# Fitting an antibody to the strands of a TusA family protein

A binding site made mostly of β-strands poses a mixed chemical problem. Hydrophobic side chains lie beside charged ones, and exposed backbone needs hydrogen-bond partners, so a binder must cover the greasy parts without leaving polar groups unpaired. The target here is a sulfurtransferase TusA family protein from a Tissierellia bacterium, and the binder is an antibody Fv. All structures and outcomes are a model's predictions, presumably reasonable but not measured.

Target: MMEVDVRGLSCPEPVMQVAAAIRSGAEEIVVLLSEAHSVANVKNYAIEHGYRVREATKGFDYLLTLEK

Starting Fv: VH: EVQLQESGPGLVKPSQSLSLTCTVTGYSVSRLYSLNWLRQLPGNKLEWMGYIFYDGNTNYNPSLKRRISITRDTSKNQFFLQLNSVTTEDTATYYCAREDLRLLGGMDYWGQGTSVTVSS VL: DIQMTQTTSSLSASLGDRVTISCRASQDISGELNWYQQKPDGTVKLLIYYADSLESGVPSRFSGSGSGTDYSLTISNLDQDDIATYFCQQSSSNAYTFGGGTKLEIK

The two are predicted to dock like this:
């Protein structure tokens, strides 16, 4: 399980950090994001790599769980 | 594995401040969590009061936000609730509860609860 | 704020029964719905998170379902240990809210 906090980071950094977590072989990843655009990009990337994605809110931020 | 314990005075006079401590012990693999304060009013009514997130940001129930403060001491793994200007309507059982982000909003560990009476 | 309604405040059932407890949100909460068990001594335990995910250590005879505004908790094969009050709670908005609770008694 990996935890990835990418709030405040500009494109493409959020996707790049999630990609690194996926390459490390993590089966479960929790991602905290501040921008809706980043949410869409991370979701699409994770789905393309075989992860099931669940989305929720946390305050004014977005939360994704990625499970393989 | 994780344990939470509320502590503080059980009796507070009207117009004073209510102060409670939540002590968290045990090992957690997750660092992304919120510490929530809740209370159960007469009639089994559960009310979320607010939380402090792992980054120090707070979020309060709008009904309480002028009277409530949640703080922490990360070195002691303790969290504090302060509720100012209490009335008898603040008589309740108070809980602290951990919310792990992996649970998408679920609060997985709760304290045992502590009864607080506001009375002259 | 999002109002959470549990229309059944109490129910009584027999050992071995299957019961369903309903919870309705005043607006779409997109599955961000949790279920808790509160024992008579006041202790609280998370049962179900994110509408239908079973929390670790919770018996599989507990299950959750629903989407949008309508959610349910199902308890199968009722056991004496299931005597408790059950609460739903939404985490979709910035202000978390609970249902009024459903007290389960076993006759």
């Amino acid at each position: 399980m990996m935890e990835v906090d990418v709030r405040g980071l500009s494109c493409p950094e959020p996707v790049m950090q999630v990609a690194a977590a996926i390459r490390s072989g993590a089966e479960e990843i929790v991602v905290l994001l501040s921008e809706a655009h980043s949410v869409a990009n991370v979701k699409n990337y994770a789905i393309e790599h075989g992860y099931r994605v669940r989305e929720a809110t946390k305050g004014f931020d977005y939360l994704l769980t990625l499970e393989k | 594995e994780v344990q939470l314990q509320e502590s503080g005075p059980g009796l507070v006079k009207p117009s004073q401040s209510l102060s409670l401590t939540c002590t968290v012990t045990g090992y957690s693999v997750s660092r992304l969590y919120s510490l929530n304060w809740l209370r159960q009013l007469p009639g089994n009514k559960l009310e979320w009061m607010g939380y402090i997130f792992y980054d120090g940001n707070t979020n309060y129930n709008p009904s309480l936000k002028r009277r409530i403060s949640i703080t922490r001491d990360t070195s002691k793994n303790q969290f504090f609730l302060q509720l100012n200007s209490v009335t008898t309507e603040d008589t309740a059982t108070y809980y602290c509860a951990r919310e792990d982000l992996r649970l998408l909003g679920g609060m997985d560990y709760w304290g045992q609860g502590t009864s607080v009476t506001v009375s002259s | 704020d999002i109002q959470m309604t549990q229309t059944t405040s109490s129910l009584s059932a027999s050992l071995g029964d299957r019961v369903t407890i309903s919870c309705r949100a005043s607006q779409d909460i997109s599955g961000e719905l949790n279920w808790y068990q509160q024992k008579p001594d006041g202790t609280v335990k998370l049962l179900i998170y994110y509408a239908d995910s079973l929390e670790s250590g919770v018996p599989s005879r507990f299950s959750g379902s629903g989407s949008g505004t309508d959610y349910s908790l199902t308890i199968s094969n009722l056991d004496q240990d299931d005597i408790a009050t059950y609460f739903c709670q939404q985490s979709s908005s910035n202000a978390y809210t609970f249902g009024g609770g459903t007290k389960l008694e076993i006759k």

Numbering is sequential along each chain. Each trial modifies the running best, initially the starting Fv.

## The polar contacts and heavy CDR3

Trial 1 combines heavy S30N, S34Q and Y54E with light S91E. Here the swaps lower predicted binding sharply. Heavy S30, S34 and Y54 hydrogen-bond to target E3, K58 and D5 respectively, whereas their replacements find no lasting partner. The antibody binds in a different orientation, with light E91 forming a salt bridge to target R54. That new pair apparently cannot repay the losses.

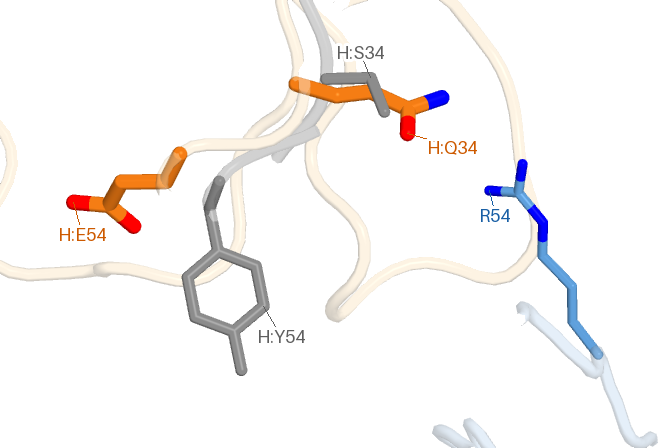
Heavy Y54E and S34Q with target R54, the old binder laid onto the new pose; old side chains are gray, new ones orange and target residues blue. Only one of the repeated predictions is pictured each time, with dashes for its possible hydrogen bonds; a bond that most other predictions lack is treated as absent in the text.

Trial 2 makes heavy V29Y and L104S with light Y50D and Y96K. My guess is that these swaps greatly weaken predicted binding. No reliable complex emerges, so only the old contacts offer clues. Serine would cover less of target R54, A56, L63 and T65 than heavy L104 does. Light Y50 loses the ring lying against target R54, and lysine at light 96 would put a positive charge beside target K58.

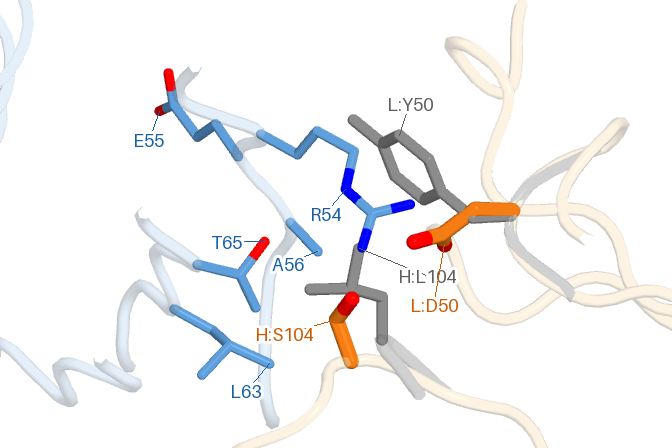
Heavy L104S and light Y50D laid onto the earlier pose, with target R54, E55, A56, L63 and T65.

## The light-chain loops

Trial 3 pairs light E32Q with light N94L, and the computed verdict is beneficial. Glutamine keeps the glutamate's contact with target A56 and its hydrogen bond to the target T57 backbone, and adds a hydrogen bond to T57. An amide can both donate and accept, which may suit this threonine. Light L94 touches target G59 but loses F60, while heavy D100 now sits near the like-charged target E3. Both swaps are carried forward.

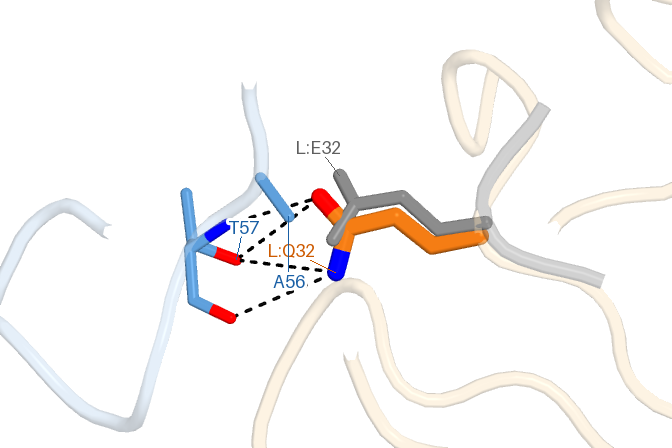
Light E32Q with target A56 and T57.

## Heavy CDR1 and the surrounding loops

In trial 4, heavy L32Y and L104I may render the binder far less potent than the running best. The model cannot place this variant with confidence. Heavy L32 lies against target E3, where tyrosine adds bulk and a hydroxyl. Isoleucine branches nearer the backbone than leucine and might fit poorly over target L63 and T65. Either swap could be responsible.

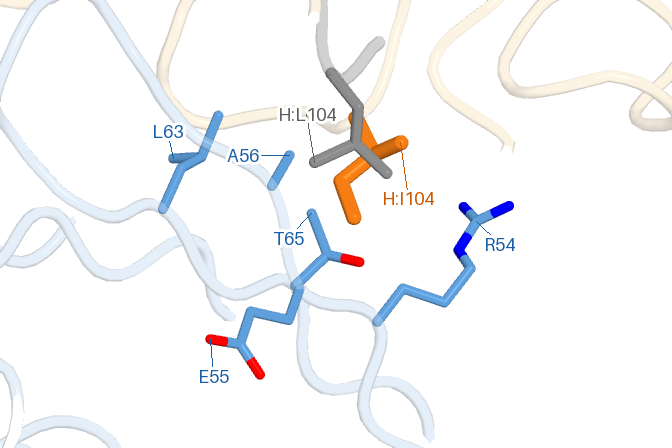
Heavy L104I laid onto the earlier pose, with target R54, E55, A56, L63 and T65.

Trial 5 brings heavy L32F and light S93G, and the variant is predicted to bind more avidly than the running best. Phenylalanine keeps the backbone hydrogen bond to target E3 and extends the contact to V4 and D5, plausibly because a flat ring covers more of the strand. Light 93 has no persistent contact in either form. Elsewhere, light L94 regains target F60 and heavy L101 loses target L32. Both swaps are kept.

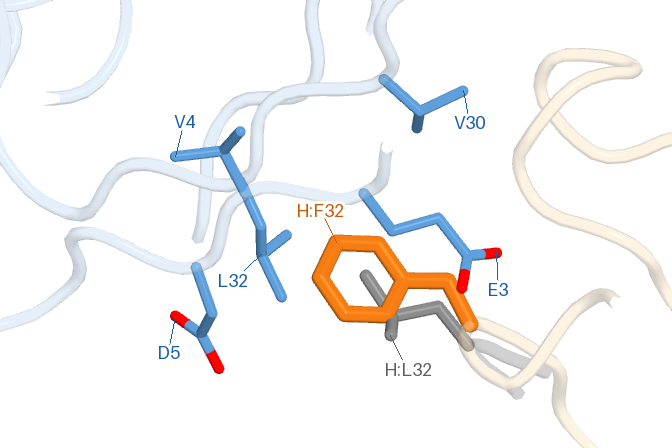
Heavy L32F with target E3, V4, D5, V30 and L32.

Trial 6 makes heavy L35W, D100S and G105N with light S92G. Here the swaps raise predicted binding. Heavy S100 removes the negative charge near target E3. Heavy N105 hydrogen-bonds to the target T57 backbone, while light 92 gives up its own bond to T57. Heavy F32 and L101 both gain contact with target L32, although heavy L104 leaves A56. Heavy W35 stays clear of the target, so contacts reveal nothing of its role. Charge relief and the new bond are plausible contributors, and all four swaps are carried forward.

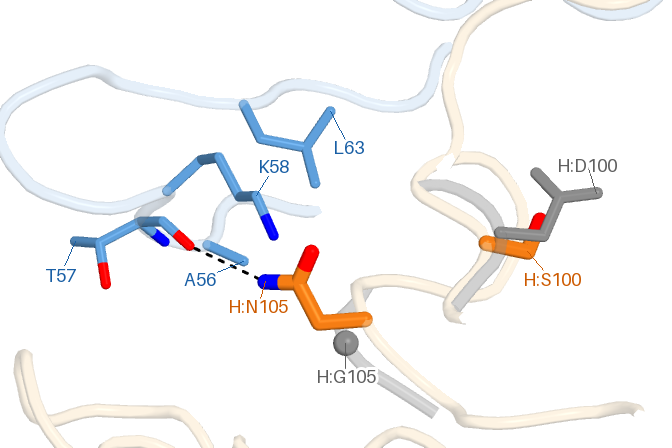
Heavy G105N and D100S with target A56, T57, K58 and L63.

Trial 7 tests heavy S30L and Y54L. My guess is that they leave predicted binding about unchanged. Heavy L30 rests against target M1 and E3, which serine only grazes, but heavy L54 forfeits the hydrogen bond to target D5, and heavy R102 loses its packing with target E28. Gain and loss may cancel, or neither may matter much. The running best stays.

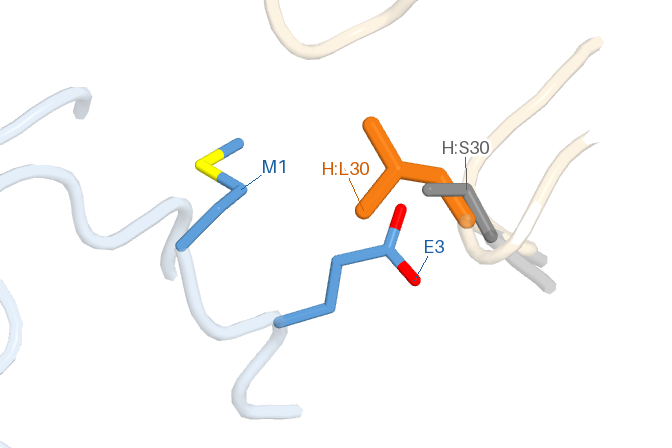
Heavy S30L with target M1 and E3.

Trial 8 combines heavy F32K and S34K with light Q32I and S53D, and the computed verdict is strongly detrimental. No dependable complex is found. Heavy K32 replaces a ring that now reaches target V30 and L32, and heavy K34 would confront the like-charged target K58. Light I32 cannot make glutamine's side-chain hydrogen bonds to target T57. Light D53 could in principle pair with target R54, but does not rescue the set.

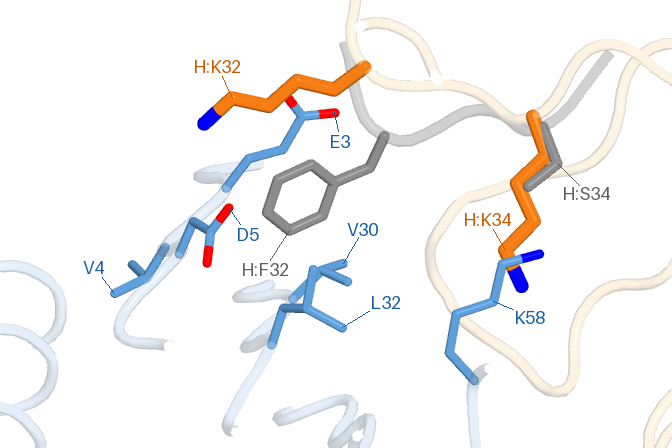
Heavy F32K and S34K laid onto the earlier pose, with target E3, V4, D5, V30, L32 and K58.

## The hydrophobic patch and its rim

In trial 9, heavy Y51L, L101V and R102N with light Y49R may make the binder far less potent. Its placement is uncertain, but the old contacts suggest why. Heavy Y51 and L101 flank target K58, with L101 also covering target L32 and L63, and smaller side chains could leave gaps. Asparagine cannot reproduce the salt bridge from heavy R102 to target E28, and light R49 would add positive charge near target R54.

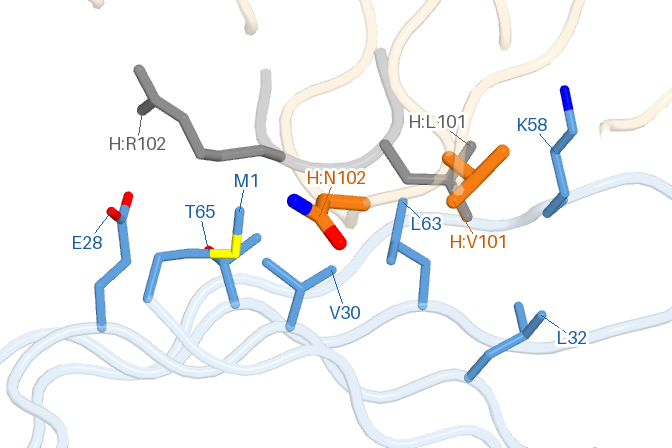
Heavy R102N and L101V laid onto the earlier pose, with target M1, E28, V30, L32, K58, L63 and T65.

Trial 10 introduces heavy F32Y and light S53Y, and this variant is expected to bind much less avidly than the running best. Heavy Y32 still touches target E3 and D5 but loses V4, V30 and L32, and neither it nor heavy R31 keeps its backbone hydrogen bond to E3. The hydroxyl may be unwelcome against hydrophobic side chains, which would also fit trial 4. However, light Y53 trades a hydrogen bond with target R54 for packing, so the cost may be shared.

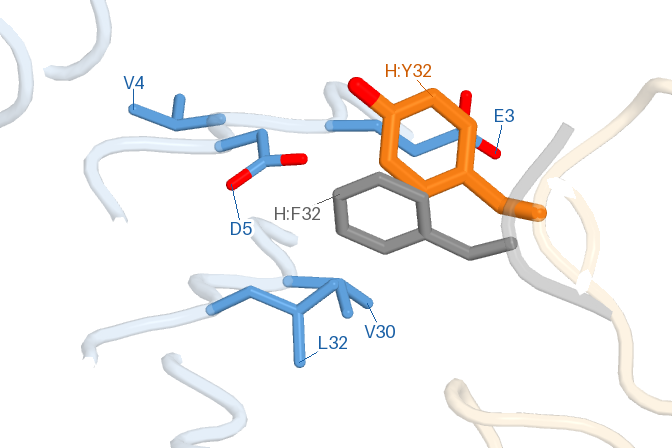
Heavy F32Y with target E3, V4, D5, V30 and L32.

Trial 11 makes light Y49F and L94H. Here the swaps keep predicted binding roughly steady. Light 49, a framework position, only brushes target R54 with either ring. Light H94 holds on to target F60 while losing G59. These peripheral positions seem to allow some variation, and the running best is retained.

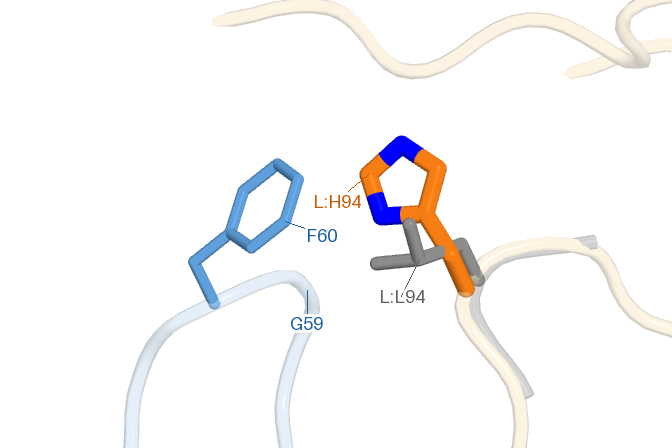
Light L94H with target G59 and F60.

Trial 12 restores two starting residues through heavy F32L and N105G. My guess is that this weakens predicted binding. Leucine touches target E3 and V30 but loses V4, D5, L32 and the backbone hydrogen bond to E3. Glycine drops the bond to the target T57 backbone, and heavy L104 regaining target A56 does not compensate. The result supports keeping heavy F32 and N105 without separating their contributions.

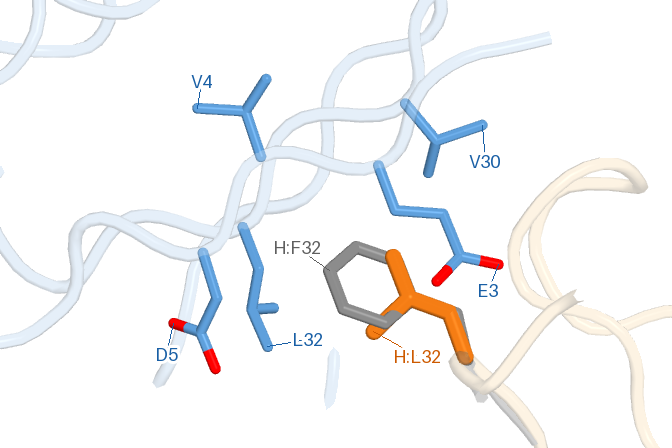
Heavy F32L with target E3, V4, D5, V30 and L32.

## Heavy CDR3 and the target's charged residues

Trial 13 joins heavy E99V and R102I to light Y50E and S91G, and the computed verdict is strongly detrimental. The model settles on no trustworthy arrangement. The heavy swaps remove the charges that pair with target K58 and E28, and light E50 replaces a ring lying against target R54 and E55 with an acid that could repel E55. Light S91 has little contact to lose. The running best stands.

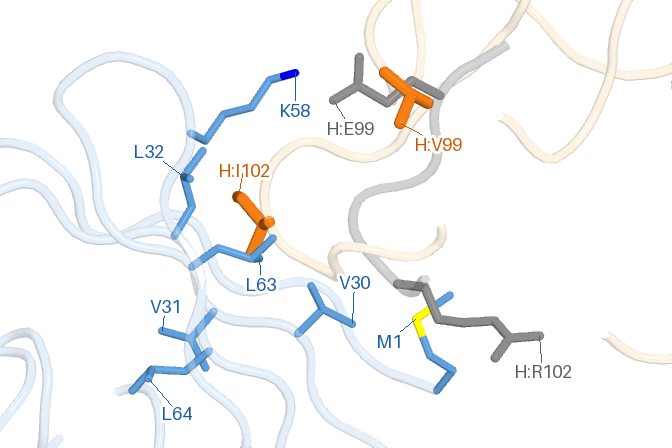
Heavy R102I and E99V laid onto the earlier pose, with target M1, V30, V31, L32, K58, L63 and L64.

In trial 14, heavy R102L and N105Y with light Y49W and Y96F may render the binder far less potent. Packing actually spreads: heavy L102 adds target T65, heavy Y105 covers target A56, T57, K58 and L63, and light W49 meets target R54. But the salt bridge to target E28 disappears, as do hydrogen bonds from heavy 105 to T57, light 96 to K58, and the heavy CDR1 backbone to E3. Heavy D55 also approaches the like-charged target D5. Extra packing seems a poor substitute for these polar pairings.

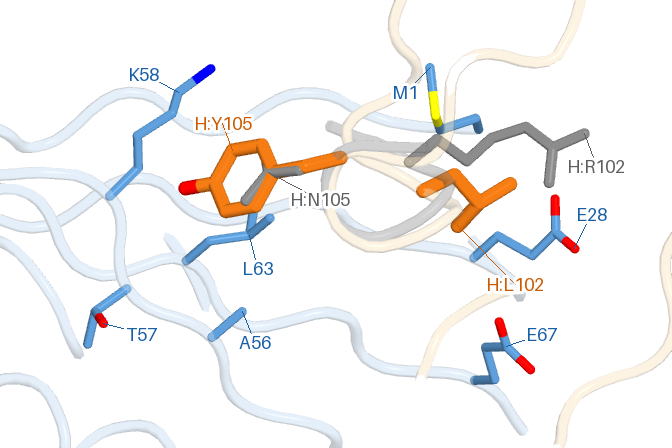
Heavy R102L and N105Y with target M1, E28, A56, T57, K58, L63 and E67.

Trial 15 makes heavy D55H, L101R and L104R with light Y50L, and the variant is predicted to bind much less avidly than the running best. Its position on the target is unresolved. Arginines at heavy 101 and 104 would bring charge over hydrophobic target L63, close to the positive K58 and R54. Heavy 55 loses the acid that pairs with target R7, and light 50 loses its ring. None of these swaps is kept.

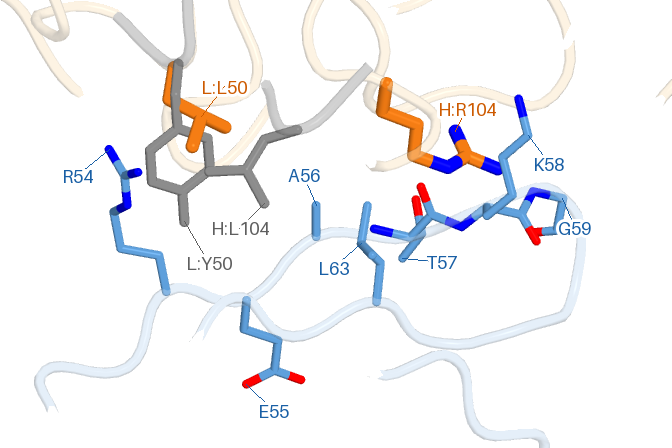
Heavy L104R and light Y50L laid onto the earlier pose, with target R54, E55, A56, T57, K58, G59 and L63.

## What the target asks of a binder

The best design is that of trial 6, carrying heavy L32F, L35W, D100S and G105N with light E32Q, S92G, S93G and N94L. It is predicted to bind far better than the start, through a confidently modelled interface.

Final Fv: VH: EVQLQESGPGLVKPSQSLSLTCTVTGYSVSRFYSWNWLRQLPGNKLEWMGYIFYDGNTNYNPSLKRRISITRDTSKNQFFLQLNSVTTEDTATYYCARESLRLLNGMDYWGQGTSVTVSS VL: DIQMTQTTSSLSASLGDRVTISCRASQDISGQLNWYQQKPDGTVKLLIYYADSLESGVPSRFSGSGSGTDYSLTISNLDQDDIATYFCQQSGGLAYTFGGGTKLEIK

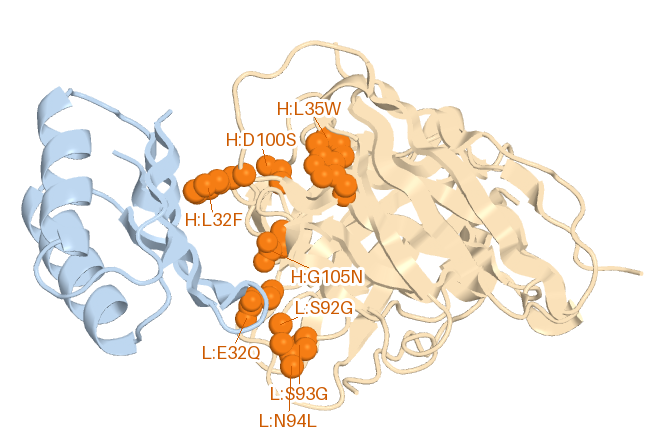
The final complex, with the target pale blue, the binder pale orange and side chains that differ from the start as orange spheres.

The predictions favor a hydrophobic center, with phenylalanine at heavy 32 spanning target E3 to D5, V30 and L32, and leucines at heavy 101 and 104 covering target L63 and its neighbors. Target K58 is best served by an acid at heavy 99, hydrogen bonds from heavy S34 and light Y96, and the rings of heavy Y51 and F53. Amides at light 32 and heavy 105 suit target T57. Heavy R31, D55 and R102 complement target E3, R7 and E28, while light Y50 and S53 meet target R54.

Heavy 30 and 54 and light 49 and 94 appear more forgiving. Since every swap came in company, the warnings are inferences: the predictions favor avoiding a hydroxyl or charge at heavy 32, positive charge near target K58 and R54, an acid at heavy 100, and added bulk that costs hydrogen bonds or salt bridges.